# A helical minibinder for a HicB-like antitoxin

The surface we are covering has two parts: a small sheet with aromatic and polar side chains, and a neighbouring helix that carries both charges and hydrophobic groups. It belongs to a HicB-like antitoxin domain-containing protein from Candidatus Gottesmanbacteria. None of our binders has been made or tested, so all structures and binding effects are predictions.

Target sequence: MDTKIPELLYKMIIEEDEDGYFVASVPELPGCHTQGKSLKQVRSRIKEAIHLYLTVHKDYLKDKIKTPGSLVNFFGIEDIKIRYAQT

Starting binder, 76 residues: PESLTPEEKELLRRLVRHAVEAEKVVQDPGASESYREEGKLWRKLLLDLAEEAMKQSTNEEEAAELIKELMEEFSQ

The two are predicted to dock like this:
Amino acid sequence: MDTKIPELLYKMIIEEDEDGYFVASVPELPGCHTQGKSLKQVRSRIKEAIHLYLTVHKDYLKDKIKTPGSLVNFFGIEDIKIRYAQT
Amino acid sequence: PESLTPEEKELLRRLVRHAVEAEKVVQDPGASESYREEGKLWRKLLLDLAEEAMKQSTNEEEAAELIKELMEEFSQ
Repeated sequence: MDTKIPELLYKMIIEEDEDGYFVASVPELPGCHTQGKSLKQVRSRIKEAIHLYLTVHKDYLKDKIKTPGSLVNFFGIEDIKIRYAQT
Repeated sequence: PESLTPEEKELLRRLVRHAVEAEKVVQDPGASESYREEGKLWRKLLLDLAEEAMKQSTNEEEAAELIKELMEEFSQ
């Protein structure tokens, strides 16, 4: 009882820390992230993380199947500095 | 109540294996602090997914017992 697995497109953000370790996150799936010691490792692990996430949280899968692509083009990720004054 | 399906058992096995592996990173004194902290988030994700999979399963009590057994198996 299985159907053809649709091709799904997710954006991910990869960050490298000061010690050369990588973290990947998937903004469309809250909390979905993974880590690795190389780009190759983290790319493989984030695919696994996405699969596990969607298998458990089927509402996210259902919604993504309805809209498999994104109409919104990615423009950028930037650092914004905020100075917060204690009161 | 019915027994867990093979698909449910495999899902729980994958989740628990990754969670135990994440725990090893969290406990690794040779890893950077930032890597260990991210490992805690990864562990939390996997454990939360395992809990949700258990609650959604054909047999929650059997799933809880299987998670316990798998935790012991993969920690050795």

The binder's first helix lies against the target's helix, around Glu48, Leu52 and Val56. Its second runs from the target's sheet, near Tyr21 and Gln35, to that same helix. Each mutant is built on, and compared with, the best design so far, which we call the template.

## 1. L15W

L15W is predicted to impair binding severely. The binder's Leu15 rests against Leu52 on the target's helix, and with tryptophan there the complex cannot be modelled reliably. The double ring is probably too bulky for this spot, so we keep the template.

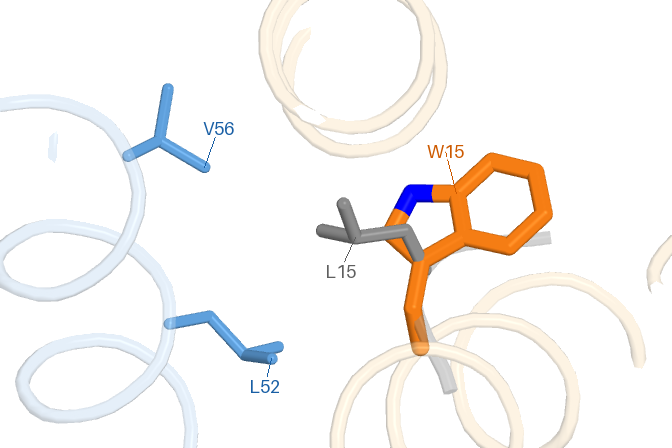
L15W near the target's Leu52 and Val56, with the old side chain gray, the new one orange and target residues blue. Only one of the repeated predictions is pictured each time, with dashes for its possible hydrogen bonds; the text follows the consensus of the predictions, so the two can differ.

## 2. Q56F

With Q56F, computed binding goes down. The binder's Gln56 hydrogen-bonds to the backbone of the target's Val56, which a phenylalanine side chain cannot do. That may explain the drop, although the mutant's placement is uncertain. Glutamine stays.

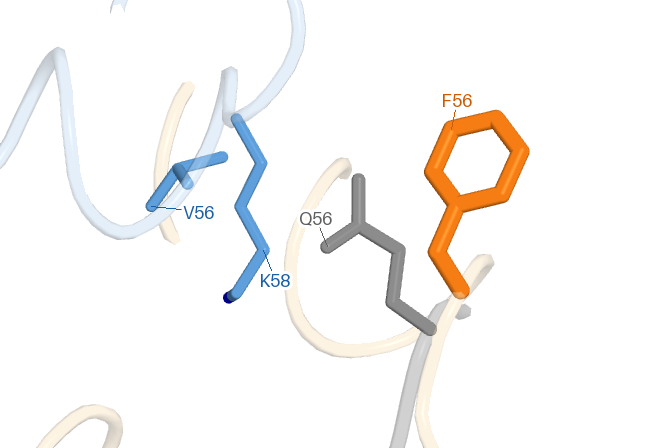
Q56F beside the target's Val56 and Lys58.

## 3. L11G

We expect the L11G mutant to be a much weaker binder. Leu11 covers the target's Thr55 and Val56, and without it no dependable arrangement emerges. Glycine offers no side chain to pack and may also loosen the helix. We leave this change behind.

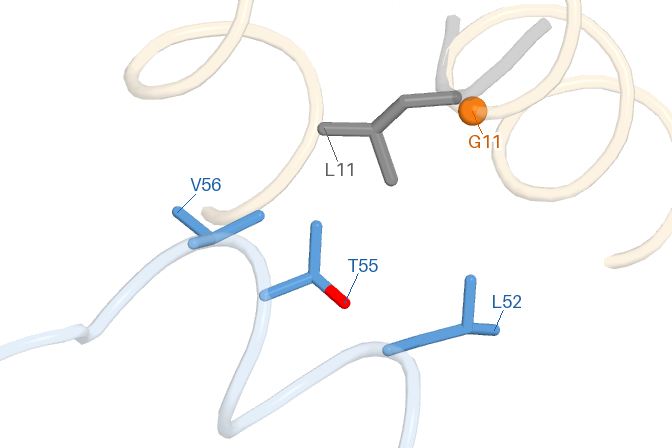
L11G with the target's Leu52, Thr55 and Val56.

## 4. R14K, Y35Q and G39A

Together, R14K, Y35Q and G39A are predicted to destabilize the complex greatly. In the template, Arg14 forms a salt bridge with the target's Glu48, Tyr35 lies across its Tyr21 and Gln35 through Lys37, and Gly39 makes a backbone hydrogen bond to its Gln35. The mutant has no trustworthy position on the target, and we cannot apportion the loss. The template stands.

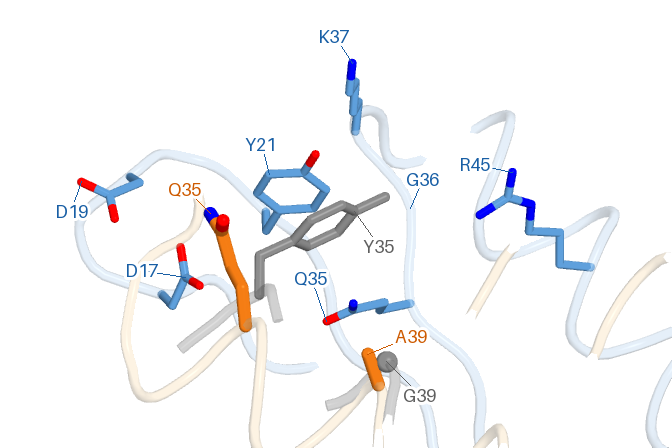
Y35Q and G39A among target residues including Tyr21, Gln35, Gly36 and Lys37.

## 5. E38K, G39S and L49I

Computed binding falls sharply with E38K, G39S and L49I. The binder's Glu38 touches the target's Val23, Gly39 sits against its strand at Gln35, and Leu49 nestles among its Leu52, Tyr53 and Val56. Reversed charge, added bulk or altered branching could each interfere, but the model is too uncertain to tell us which. None is kept.

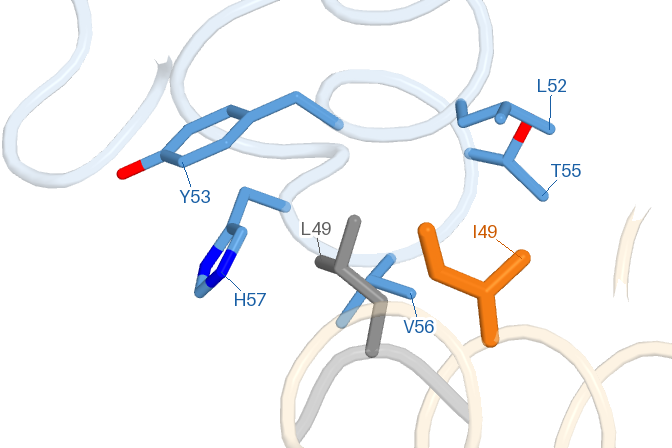
L49I facing the target's Leu52, Tyr53 and Val56.

## 6. L49N

L49N alone is expected to reduce affinity markedly, and we discard it. It puts a polar amide where leucine meets the target's hydrophobic Leu52, Tyr53 and Val56, and no clear binding mode survives. Plausibly, asparagine gives up water there without finding good hydrogen-bond partners.

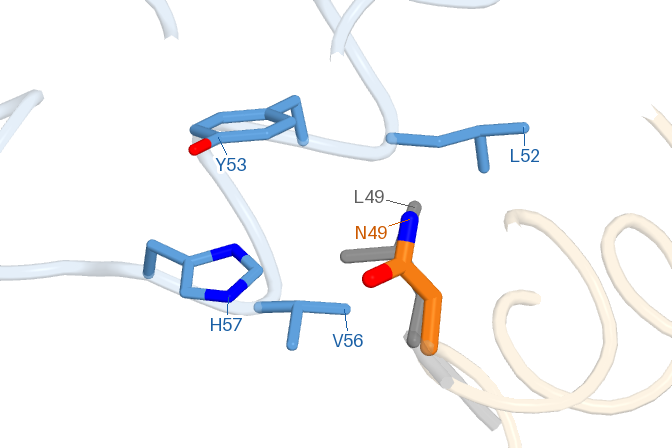
L49N with the target's Leu52, Tyr53, Val56 and His57.

## 7. Y35Q

On its own, Y35Q is predicted to impair binding heavily. The binder loses the ring that lies against the target's Tyr21 and Gln35, and its docking becomes ill-defined. Glutamine could still make tyrosine's backbone hydrogen bond, so the missing side-chain packing is the likelier cause. This change could account for mutant 4 by itself, though that does not clear the other two. Tyrosine remains.

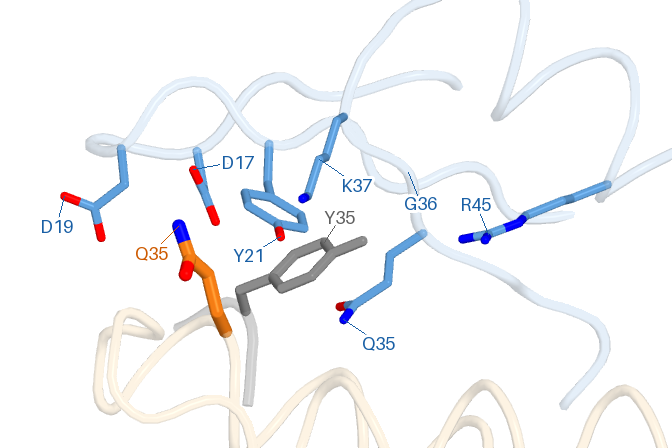
Y35Q near the target's Tyr21, Gln35, Gly36 and Lys37.

## 8. L11T, S32D and W42F

The combination of L11T, S32D and W42F leaves predicted binding about the same. The binder's Thr11 keeps the target's Thr55 but no longer reaches Val56, and Asp32 brings a negative charge close to the target's Asp19. Phe42 preserves tryptophan's contacts with the target's His33 and Thr34, while losing Ala49. The binder's Leu49 also slips off Leu52.

These positions seem to have some latitude, although effects could be cancelling. With no gain, we hold on to the template.

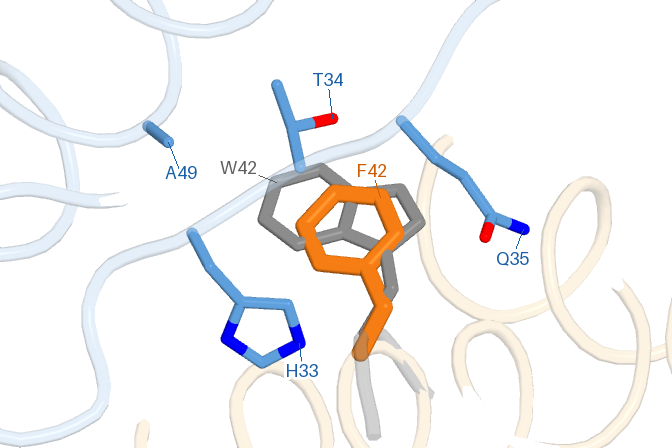
W42F against the target's His33, Thr34, Gln35 and Ala49.

## 9. H18N

H18N is expected to enhance affinity greatly. The binder's His18 both packs against and hydrogen-bonds to the target's Glu48, while the smaller asparagine keeps only the hydrogen bond. Elsewhere, the binder's Trp42 trades the target's Ala49 for Arg45 and gains a hydrogen bond to Thr34, and Ser32 leaves the target's Tyr21.

Perhaps removing the ring lets the helices settle more comfortably, though the contacts only partly explain so large an effect. This mutant becomes the template.

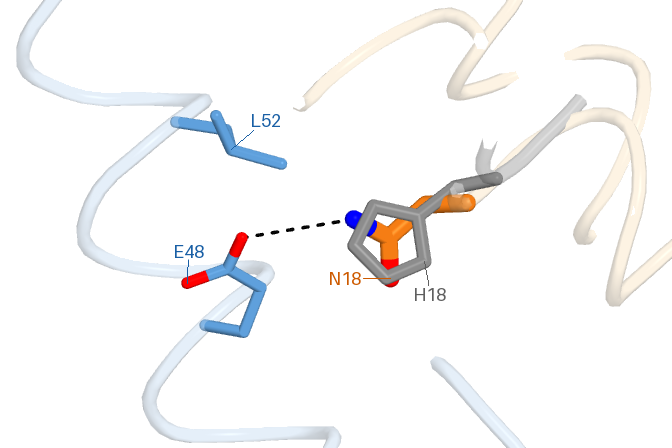
H18N beside the target's Glu48 and Leu52.

## 10. R14Y, S34R and Y35T

R14Y, S34R and Y35T give what we expect to be a far weaker binder. In the current template, Arg14 pairs with the target's Glu48 and hydrogen-bonds to His51, while Ser34 only grazes its Asp17 and Glu18. Arginine might suit that acidic patch, but the mutant also gives up the salt-bridging Arg14 and the Tyr35 ring, and cannot be placed with confidence. We keep none of the three.

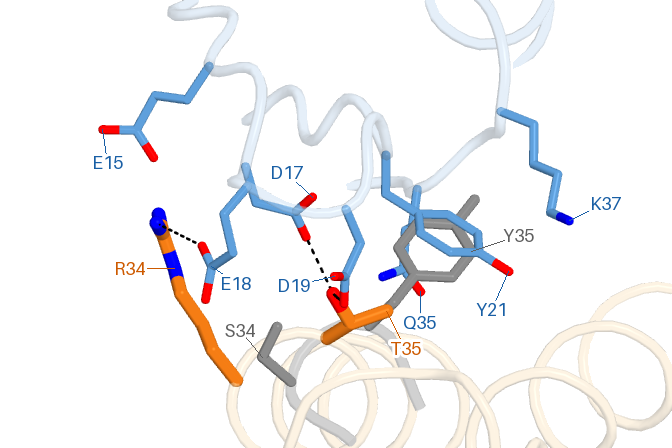
Y35T and S34R near the target's Asp17, Glu18, Tyr21 and Gln35.

## 11. L49F

L49F is predicted to destabilize the complex substantially. Phenylalanine is hydrophobic, like the leucine it replaces against the target's Leu52, Tyr53 and Val56, yet no reliable complex results. Taken with asparagine, this suggests that the site selects for shape as well as hydrophobicity. Leucine stays.

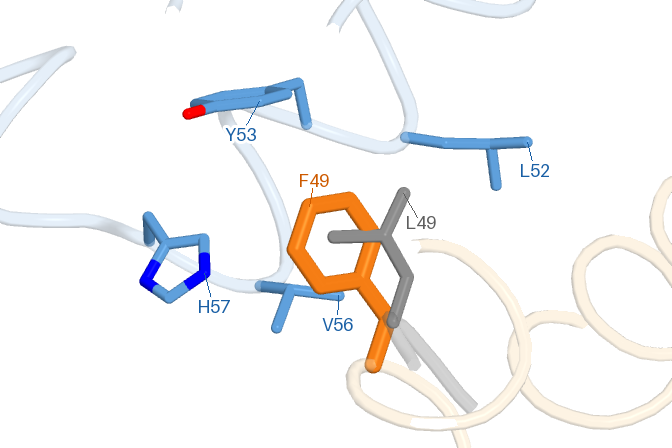
L49F with the target's Leu52, Tyr53, Val56 and His57.

## 12. R17M, L49E and E52T

With R17M, L49E and E52T, computed binding goes down steeply, and the template is unchanged. The binder's Arg17 has no lasting target contact, Glu52 leans on the target's Val56, and Leu49 occupies the hydrophobic patch. A carboxylate in that patch is the natural suspect, but with three changes and no credible bound structure, it is only a suspect.

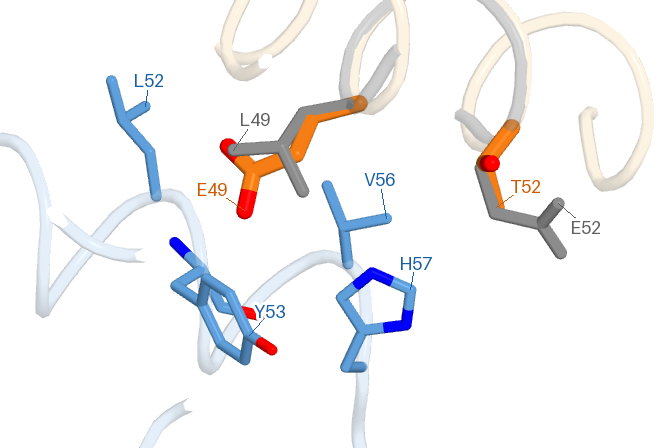
L49E and E52T, laid onto the template's pose, near the target's Leu52, Tyr53, Val56 and His57.

## 13. L15F

We predict that L15F strongly impairs binding. Phenylalanine keeps leucine's contact with the target's Leu52 and reaches Val56, which the binder's Leu11 then loses. The binder also gains a salt bridge from Asp28 to the target's Lys37, and a hydrogen bond from Gln56 to its Lys58.

Those additions do not explain a loss. Recalling tryptophan, we might infer that a ring here crowds its neighbours. We retain leucine.

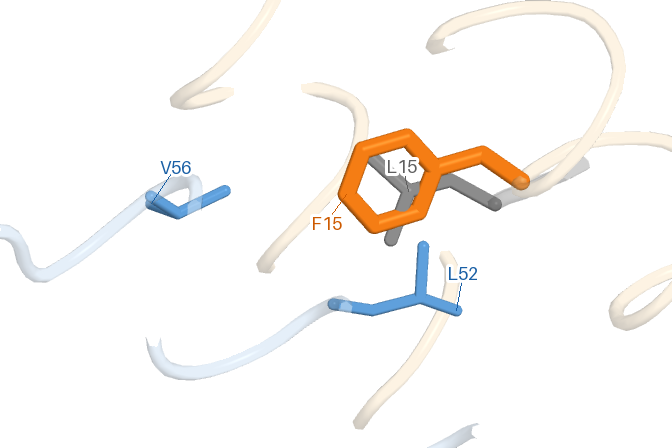
L15F against the target's Leu52 and Val56.

## 14. Y35I

Y35I is expected to cut affinity drastically, so it is dropped. Isoleucine replaces the ring that covers the target's Tyr21, Gln35 and Gly36, and the binder's position becomes doubtful. Hydrophobicity alone seems insufficient, and tyrosine's flat shape probably matters.

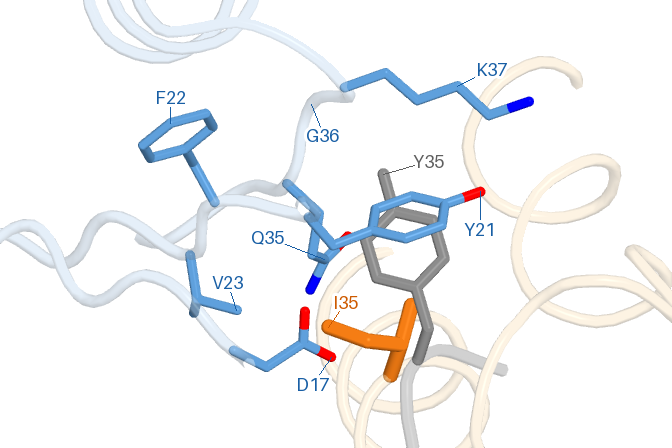
Y35I over target residues including Tyr21, Val23, Gln35 and Gly36.

## 15. Q56W

Computed binding drops with Q56W. Glutamine's hydrogen bond to the backbone of the target's Val56 disappears, and tryptophan finds no steady contact in exchange. As with phenylalanine, a ring seems a poor substitute for a flexible amide here. The template keeps Gln56.

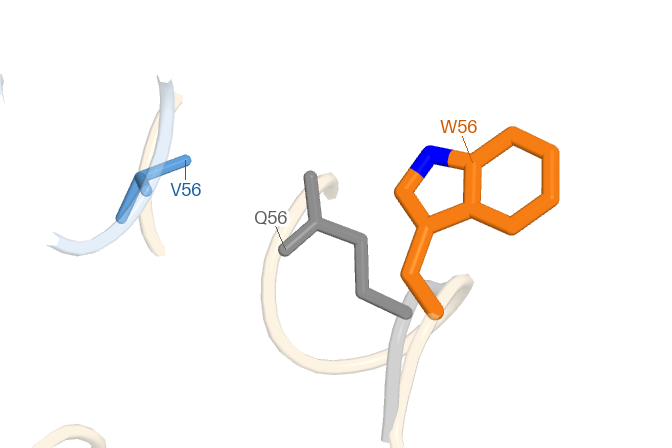
Q56W beside the target's Val56.

## 16. V25I, L45G and L46V

V25I, L45G and L46V together are predicted to improve binding. The binder's Ile25 packs against the target's Gln35, which valine only brushed. Gly45 gives up leucine's contacts with the target's Cys32, His33 and Tyr53, just skimming Gly31, and Val46 loses a faint touch on its Leu52.

Meanwhile, the binder's Glu38 gains packing and a backbone hydrogen bond with the target's His33. Trp42 now bonds to the His33 backbone in place of its earlier hydrogen bonds, and Asn18 lets go of the target's Glu48. Smaller side chains may let the second helix sit closer to the strand, but no single change can take the credit. All three enter the template.

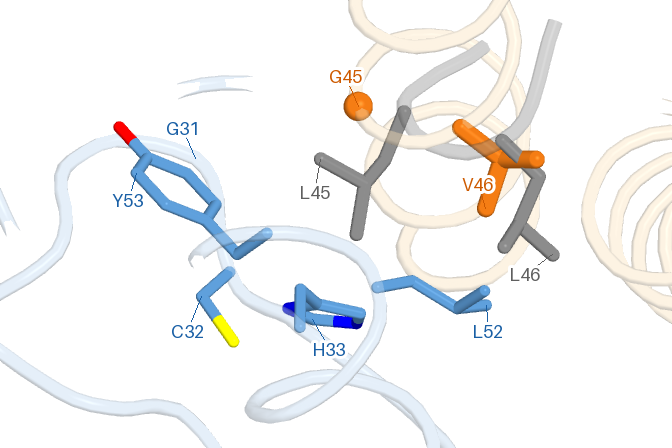
L45G and L46V near the target's Gly31, Cys32, His33, Leu52 and Tyr53.

## 17. L15I, E21K and L49I

The mutant carrying L15I, E21K and L49I is expected to be a much weaker binder. Its Ile15 still meets the target's Leu52, but Ile49 no longer does. The template's Glu21 forms a salt bridge with the target's Arg45, whereas lysine sets positive against positive. The binder's Leu11 also loses the target's Val56, and Ile25 loses Gln35. Repulsion and poorer packing may both contribute, and we reject the set.

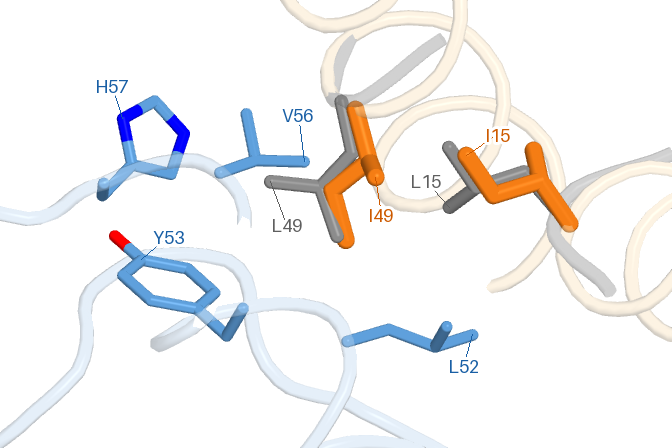
L49I and L15I around the target's Leu52, Tyr53, Val56 and His57.

## 18. L15M, S32N and Y35W

L15M, S32N and Y35W are predicted to destabilize the complex considerably. The binder's Met15 keeps the target's Leu52, and Asn32 adds a hydrogen bond to its Asp19. Trp35 spreads further over the sheet, reaching the target's Asp17, Phe22 and Val23, but lacks the template tyrosine's hydrogen bond to the Gly36 backbone. The binder's Leu11 again loses Val56. Either loss could matter, though the contacts do not settle the cause. The template stays.

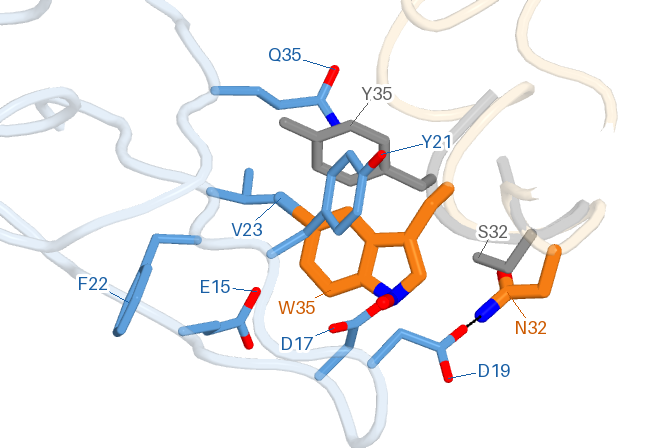
Y35W and S32N near the target's Asp17, Asp19, Tyr21, Phe22, Val23 and Gln35.

## The resulting design

The best design overall is mutant 16, which carries H18N, V25I, L45G and L46V. Its interface is modelled with confidence, and it is predicted to bind far more strongly than the starting binder.

Final sequence: PESLTPEEKELLRRLVRNAVEAEKIVQDPGASESYREEGKLWRKGVLDLAEEAMKQSTNEEEAAELIKELMEEFSQ

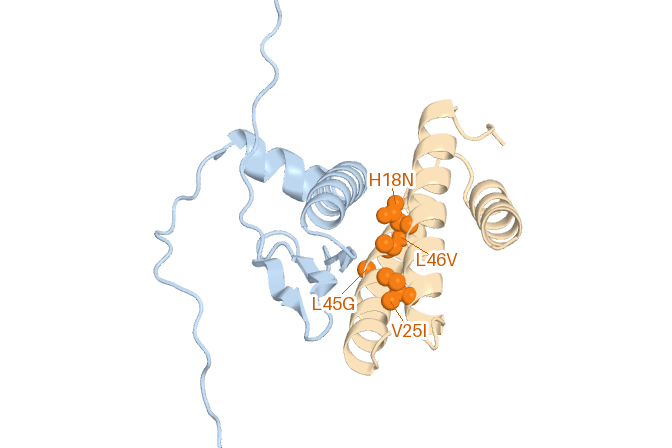
The final complex, with the target pale blue, the binder pale orange and side chains that differ from the start as orange spheres.

## What this target wants

Against the target's Leu52, Tyr53 and Val56, the predictions favor leucines at binder positions 15 and 49. They disfavor rings at either position and a polar side chain at 49. Position 11 appears to need a side chain against the target's Thr55: leucine serves and threonine passes in combination, but glycine is one to avoid. At 56, glutamine's hydrogen bond to the target backbone is preferred over aromatic bulk.

On the sheet, the predictions favor tyrosine at binder position 35, over the target's Tyr21 and Gln35, and every mutant replacing it fares much worse. The binder's Glu38, Gly39, Leu41 and aromatic residue 42 line the target's strand from His33 to Gln35. The favored design also has Ile25, Gly45 and Val46, supported only as a group.

At binder position 18, asparagine is strongly favored over histidine, even though its hydrogen bond is absent from the final model. The binder's Arg14 and Glu21 complement the target's Glu48 and Arg45, and look worth keeping, though neither is changed alone. Throughout, the predictions appear to favor a close fit of shapes over larger side chains that simply touch more of the target.